The target is phosphoribosyl-AMP cyclohydrolase from an unclassified Parcubacteria group bacterium.

Target sequence: MIHEIFGDDPDKLIPVIIQDRFTKDVLFLGYTNREAFEKSICLREVVLYSRGREKIWHKGSTSGDFLHIHEAWINCEGNCFLYIVDKLGGGVCHIKDNSGKTMPTCFFQRLF

Starting nanobody, numbered sequentially like the target: QVQLQESGGGLVQAGDSLRLSCAASGRTENIFLMGWFRQAPGKEREFVAASGSSTFLEDSVKGRFTISRNNAKNTVYLQMNSLKPEDTAVYYCVAVVVIYSTSGGGLRFEDYWGQGTQVTVSS

The predicted pose of the binder on its target:
Amino acid sequence: MIHEIFGDDPDKLIPVIIQDRFTKDVLFLGYTNREAFEKSICLREVVLYSRGREKIWHKGSTSGDFLHIHEAWINCEGNCFLYIVDKLGGGVCHIKDNSGKTMPTCFFQRLF
Amino acid sequence: QVQLQESGGGLVQAGDSLRLSCAASGRTENIFLMGWFRQAPGKEREFVAASGSSTFLEDSVKGRFTISRNNAKNTVYLQMNSLKPEDTAVYYCVAVVVIYSTSGGGLRFEDYWGQGTQVTVSS
Repeated sequence: MIHEIFGDDPDKLIPVIIQDRFTKDVLFLGYTNREAFEKSICLREVVLYSRGREKIWHKGSTSGDFLHIHEAWINCEGNCFLYIVDKLGGGVCHIKDNSGKTMPTCFFQRLF
Repeated sequence: QVQLQESGGGLVQAGDSLRLSCAASGRTENIFLMGWFRQAPGKEREFVAASGSSTFLEDSVKGRFTISRNNAKNTVYLQMNSLKPEDTAVYYCVAVVVIYSTSGGGLRFEDYWGQGTQVTVSS
């Protein structure tokens, strides 16, 4: 099953939805490759691939806002992960509010 | 049910090398990855290195430590070169095992740990 998700391409990216375990809020969407996924499972912490930085990124390594993985799920088509996480820090988004605190979710701007 | 047998720890001087070994036995067919963590006195256990489809090393040991794996023997090795006093710790082998659920279609990962081997680097 896990080999089928990433196939033979070690650089294949799979989207990952990050959801707060307690509030059920969707916190953000990131991407993982096989290496980032394996590291996330080994550490039980969210490790992603940053498309903008073109490298593996351990979420919280700079900010201290680490995310502990409580559960991991794969969708029915085998092309999207869901991580149910505990927030170990105060926020999750690199964007800060007016008081200088990181936003609790990246989905803070409503369109409708 | 995986058992891990560690070996290779000891007392060495700064600048020396050590090679740790960890052999897995039991139900090894579901091992997803193997690796090493370490815990210095009074500190939290920290990641050192792992071998899955590729290898990962903690930044502080890159260039000094190497991890390798013999899949036929279910054995992982940690080659530690240019050892420093701050590398002093108990080193734990881990095997991460994937468990497939028959009643929910889900996946679960379970960690199995060795007993640990002491590495002491004197200055």

All structures and binding effects described here came from computational prediction, not from laboratory experiments.

## Step 1: L107->I/F109->R

In the binder's CDR3, L107 lay against the target's M1 and I2, while F109 touched I2, F37 and I41 and made a backbone hydrogen bond with R44. The double substitution was a far poorer predicted binder than the start, which remained the working design. No reliable complex emerged. Arginine would bring charge to a hydrophobic patch beside the target's positive R44, a plausible cause, though neither change was tested alone.

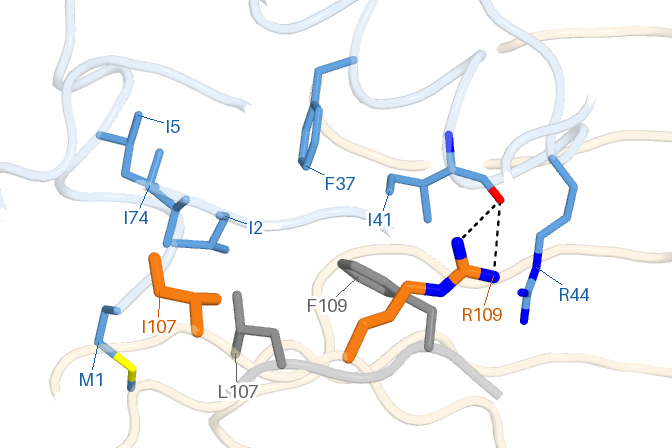
L107->I/F109->R near target M1, I2, F37, I41 and R44, with old side chains gray, new ones orange and target residues blue. The close-ups each come from a single predicted structure, whose polar contacts are dashed; a bond that most other predictions lack is treated as absent in the text.

## Step 2: G52->V/S53->D

In CDR2, G52 grazed the target's E38, and S53 hydrogen-bonded to both R34 and E38. This pair was predicted to bind worse and was dropped. V52 rested against E38, and D53 formed a salt bridge with R34 but also sat close to the negative E38. That repulsion may have outweighed the bridge, although the valine could share the blame.

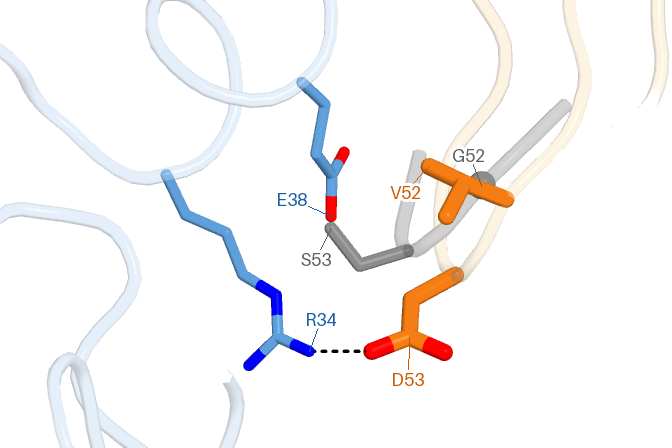
G52->V/S53->D beside target R34 and E38.

## Step 3: L33->N/E110->W

L33 of CDR1 contacted the target's E38 and C42, and E110 of CDR3 only brushed its R44. Together the substitutions were expected to hurt badly. The binder could not be placed with confidence, so there were no contacts to show whether the polar asparagine or the bulky tryptophan mattered more.

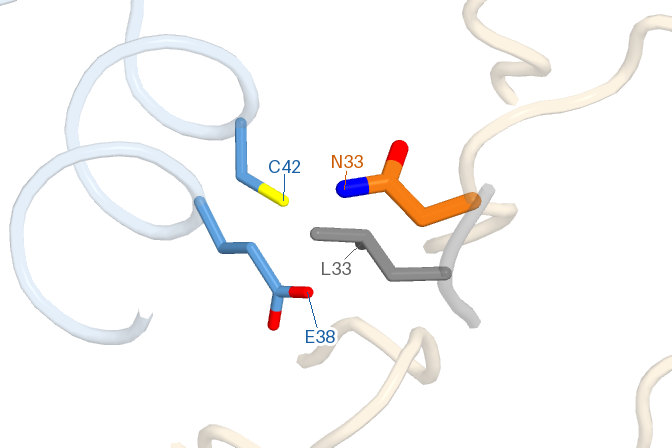
L33->N with target E38 and C42.

## Step 4: A50->V/G52->L

These small CDR2 residues made slight contact with the target, A50 at C42 and G52 at E38. The variant was far inferior by the score and gave no dependable binding geometry. Light contact need not mean spare room: the larger side chains may have crowded the target's helix or distorted the binder's loop.

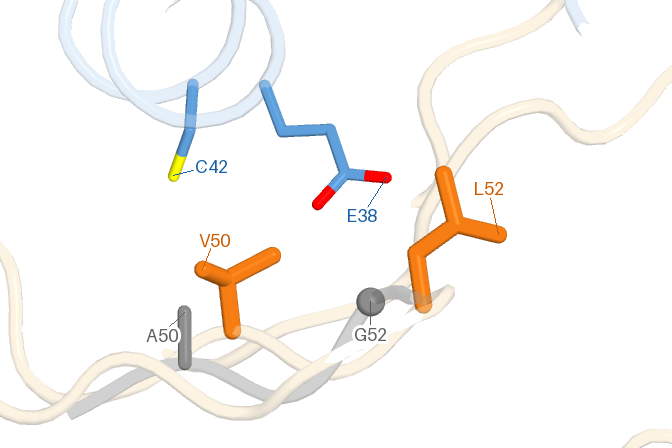
A50->V/G52->L facing target E38 and C42.

## Step 5: F56->L

F56 of CDR2 lay across the target's E35, E38 and K39. Leucine was predicted to be harmless but offered no advantage, so the working design kept phenylalanine. L56 touched the same residues, and the binder's S54 gained hydrogen bonds to E38. Charged side chains have nonpolar stems, and leucine apparently covered these about as well as a ring did.

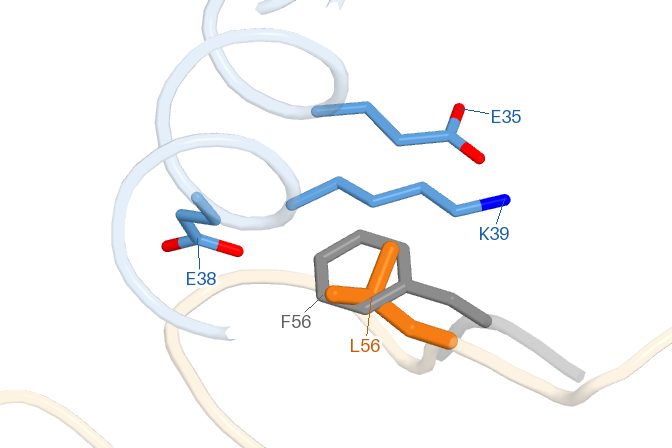
F56->L against target E35, E38 and K39.

## Step 6: F109->W

This substitution enlarged the CDR3 ring that met the target's I2, F37 and I41. The result was a poorer predicted binder and was set aside. W109 kept I41 and reached R44, I69, E71 and A72, but lost I2, F37 and the backbone hydrogen bond to R44. The larger ring probably could not sit where phenylalanine had, and its new neighbors did not compensate.

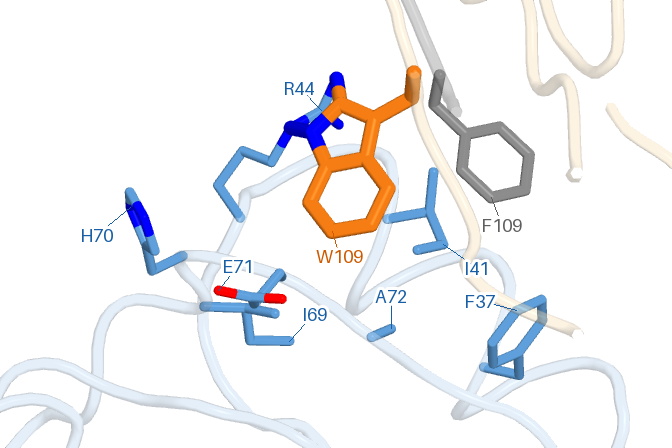
F109->W among target F37, I41, R44 and I69 through A72.

## Step 7: F109->S

Here the same phenylalanine, with its hydrophobic contacts to the target's I2, F37 and I41, gave way to a small polar residue. The variant was predicted to bind worse. S109 only hydrogen-bonded to R44, while the binder's Y100 and L107 picked up the target's I74 and F81, respectively. These gains seemingly could not replace the nonpolar contact lost at position 109.

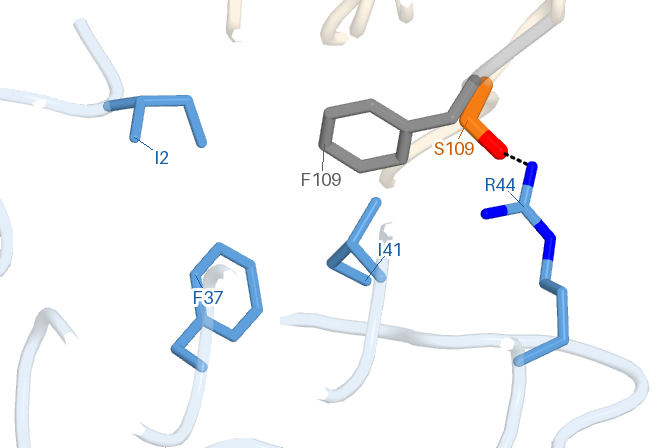
F109->S with target I2, F37, I41 and R44.

## Step 8: T55->D

T55 of CDR2 had only a glancing contact with the target's E35. Aspartate was expected neither to help nor to hurt, and it was not adopted. D55 made no lasting contact with the target, which suggested that its charge lay too far out to matter.

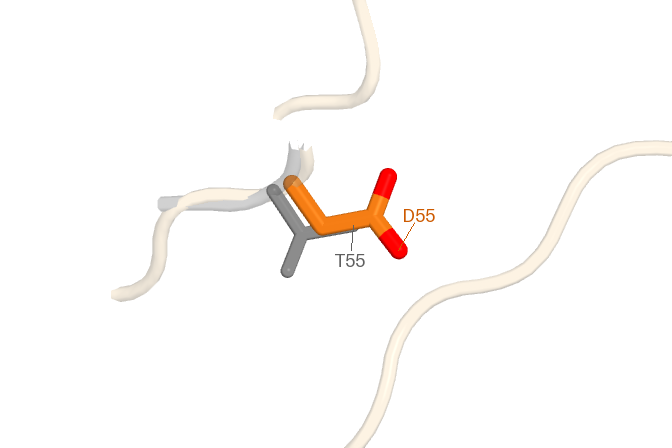
T55->D, with no target residue near enough to be drawn.

## Step 9: F32->Y/G52->Y

F32 of CDR1 nestled among the target's I2, F37, E38 and I41, while G52 of CDR2 skimmed E38. The two tyrosines were predicted to be very harmful, and no credible complex was obtained. A buried hydroxyl at position 32 could have been costly, as could a ring at 52. Every variant that enlarged G52 fared worse, but each carried another substitution too.

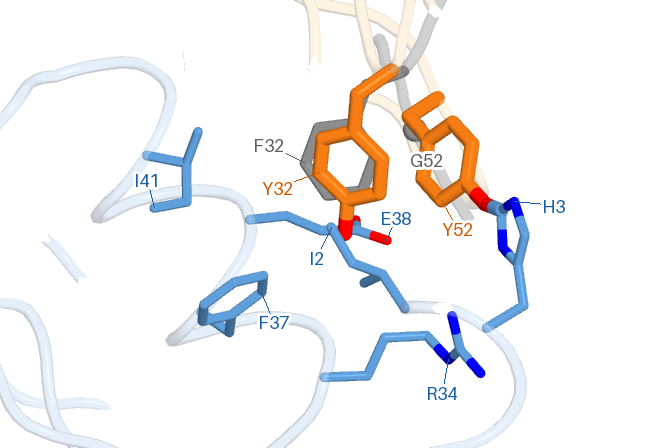
F32->Y/G52->Y near target I2, H3, R34, F37, E38 and I41.

## Step 10: F56->Q/F109->L

Both phenylalanines covered target surface: F56 at E35, E38 and K39, and F109 at I2, F37 and I41. Replacing them gave a much poorer predicted binder, whose placement was uncertain. Glutamine made position 56 polar, whereas leucine kept position 109 hydrophobic. Chemistry therefore cast more suspicion on glutamine, but the pair could not settle the question.

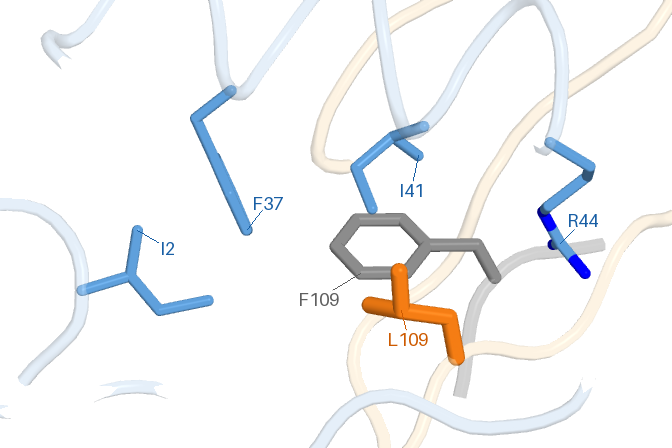
F109->L with target I2, F37, I41 and R44.

## Step 11: F56->K

Lysine alone replaced the CDR2 ring that spanned the target's E35, E38 and K39. This design was predicted to bind far worse, and it found no trustworthy position on the target. Two nearby glutamates might seem to invite a positive charge, but the target's K39 was there too. Given the tolerance for leucine, the site most likely needed nonpolar cover.

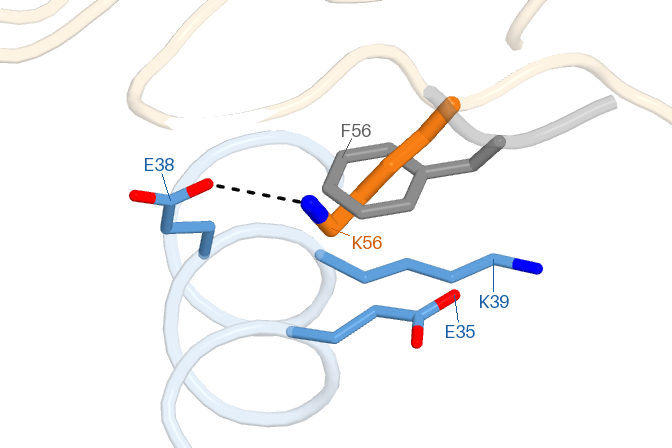
F56->K beside target E35, E38 and K39.

## Step 12: L33->N/D111->S

L33 touched the target's E38 and C42, and D111 of CDR3 formed a salt bridge with its R44. By the score, this pair was greatly inferior. No convincing complex was modelled. Serine could not preserve the charge pair, but asparagine at position 33 had also been present in step 3, so either substitution might have been responsible.

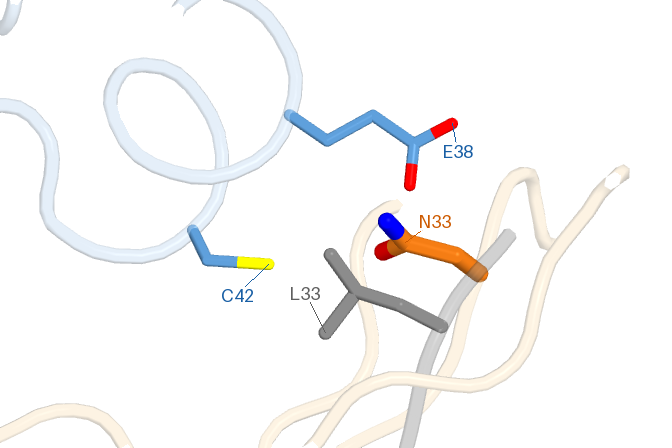
L33->N near target E38 and C42.

## Step 13: G106->K

G106 of CDR3 had no stable contact with the target. Lysine was predicted to be helpful, and this variant became the working design. K106 lay along the target's E71 and W73 and formed a salt bridge with E71. Lysine probably suited this strand because it offered both a long nonpolar stem and a complementary charge.

Other contacts shifted as well. The binder's L107 gained the target's F37 and A72, F56 traded E35 for C42, and F109 lost I2 and its backbone hydrogen bond to R44.

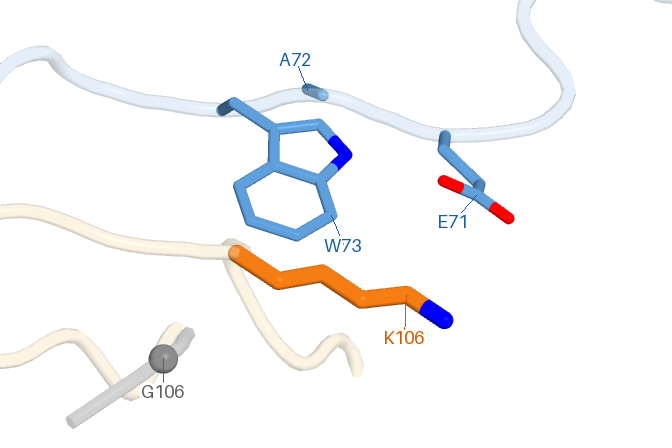
G106->K with target E71, A72 and W73.

## Step 14: G105->T/D111->G

In the working design, G105 of CDR3 made a backbone-to-backbone hydrogen bond with the target's I74, and D111 paired with R44. Changing both was expected to hurt severely, and the variant was discarded. The modelled complex was unreliable. Threonine may have disfavored a backbone shape open to glycine, while glycine at 111 could not form the salt bridge, and the two effects could not be separated.

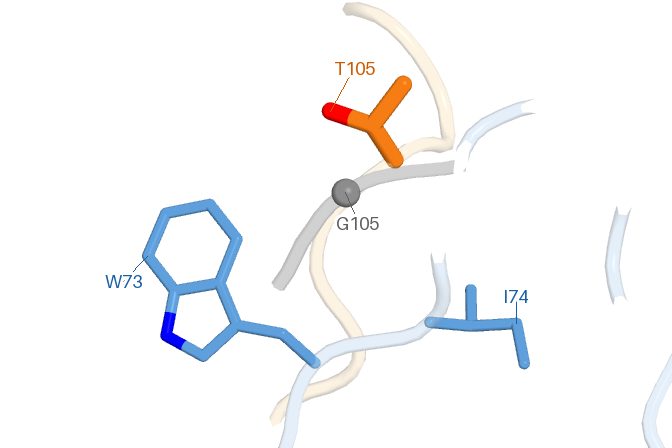
G105->T next to target W73 and I74.

## Step 15: F32->S/G104->S

F32 sat against the target's I2, F37, E38 and I41, whereas G104 of CDR3 lightly touched I74, N75 and C76. The double serine variant was a poorer predicted binder than the working design. S32 merely grazed I2 and E38, S104 brushed W73, and the binder's K106 lost its salt bridge to E71. Removing the ring was a likely cost, but a disturbed CDR3 may have contributed.

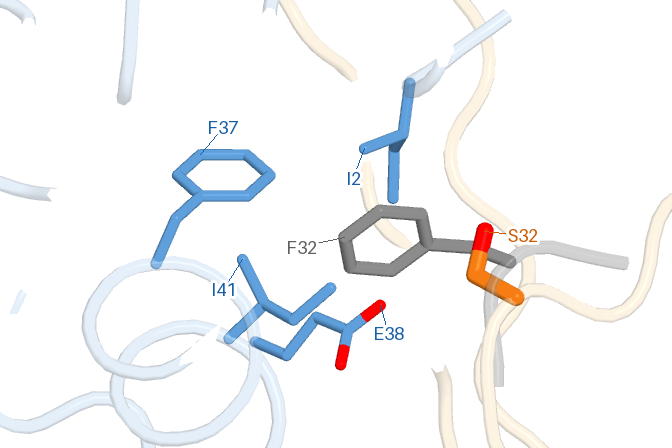
F32->S with target I2, F37, E38 and I41.

## Step 16: L33->V

Valine shortened the CDR1 side chain that reached the target's E38 and C42. The variant was predicted to bind about equally well, and the working design retained leucine. V33 had no persistent target contact, and the binder's F32 lost I41. Leucine's contacts thus seemed dispensable. If asparagine did harm in steps 3 and 12, its polarity or an effect on the loop was a likelier cause than lost contact.

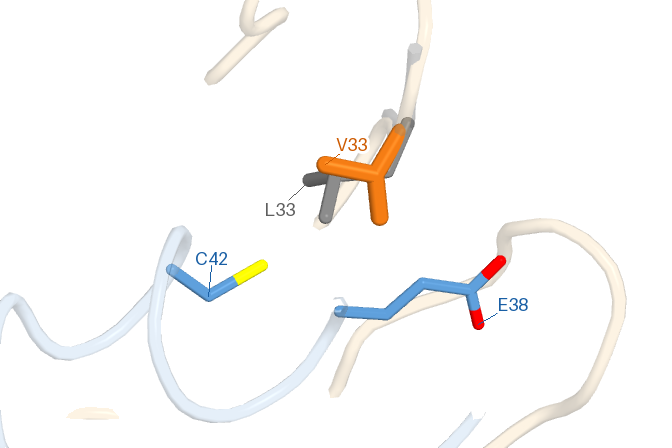
L33->V opposite target E38 and C42.

## Step 17: V96->I/F109->L

Within CDR3, V96 just reached the target's I41, and F109 now contacted I41, R44 and A72. This combination was superior by the score and became the working design. I96 lightly touched I41, C42 and R44, L109 kept I41 and R44, and the binder's F32 gained the target's H3.

One hydrophobic residue grew as another shrank, perhaps improving the fit around I41, but neither could be credited alone. Leucine at 109 had also appeared in step 10, with a different partner and without K106, which illustrated why a paired result cannot judge a single substitution.

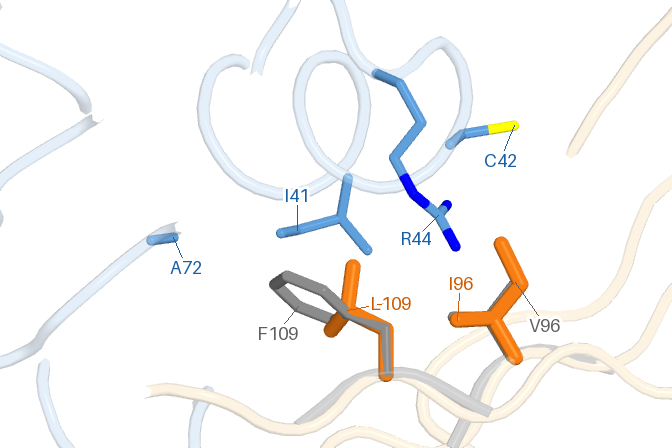
V96->I/F109->L around target I41, C42, R44 and A72.

## Step 18: S54->K/V98->P

S54 of CDR2 skirted the target's E35 and E38, and V98 of CDR3 rested on its I2. The variant was predicted to bind much worse and was not kept. K54 formed a salt bridge with E35, and P98 still touched I2. However, the binder's framework residues F37 and F47 lost the target's C42, and its Y100 lost I2. Proline may have reshaped CDR3, or lysine may have pulled the binder out of position.

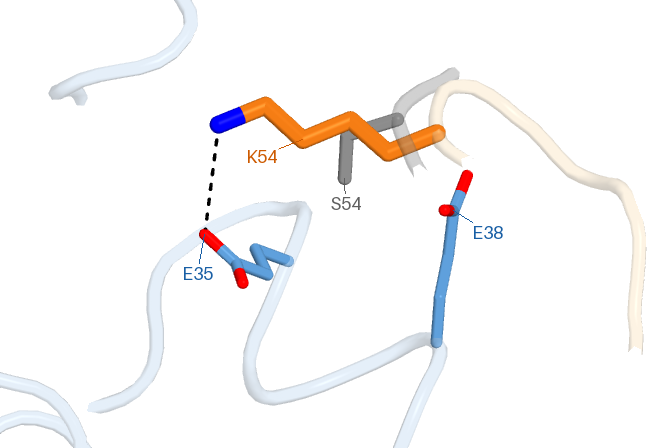
S54->K beside target E35 and E38.

## The final design and the target's preferences

The best design came from step 17. It carried V96->I/G106->K/F109->L and was a far better predicted binder than the start, with a confidently modelled interface.

Final sequence: QVQLQESGGGLVQAGDSLRLSCAASGRTENIFLMGWFRQAPGKEREFVAASGSSTFLEDSVKGRFTISRNNAKNTVYLQMNSLKPEDTAVYYCVAIVVIYSTSGGKLRLEDYWGQGTQVTVSS

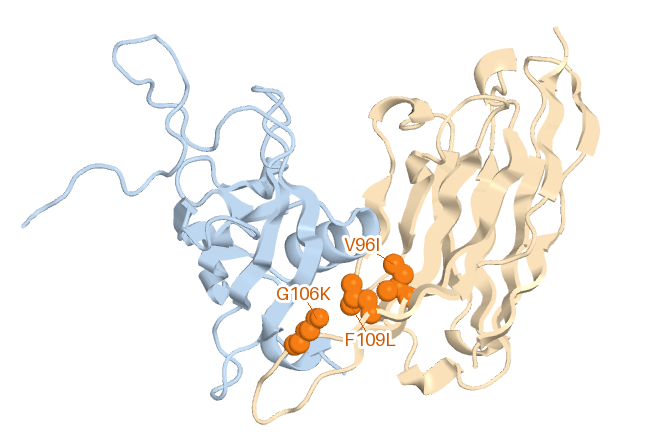
The final complex, with the target pale blue, the binder pale orange and side chains that differ from the start as orange spheres.

The predictions favored hydrophobic cover over the target's I2, F37, I41, C42 and L43. The binder supplied it through F32 and the framework's F37 and F47, together with V98, Y100, L107 and L109 in CDR3. Position 109 did best as leucine paired with I96, and less well as tryptophan or serine. Position 56 suited phenylalanine or leucine despite its charged neighbors, and position 33 accepted leucine or valine.

Around this core, the favored design placed lysine at 106 against the target's E71 and W73, aspartate at 111 against R44, and a neutral hydrogen-bonding serine at 53 against E38. The backbones of binder G105 and L107 bonded to those of target I74 and A72.

The predictions argued against lysine at 56. More tentatively, since the evidence came from paired substitutions, they discouraged enlarging G52, acid at 53, asparagine at 33, arginine at 109, proline at 98, and replacing F32, G105 or D111. A new salt bridge was not enough in itself: the designs that gained one at 53 or 54 were predicted to bind worse.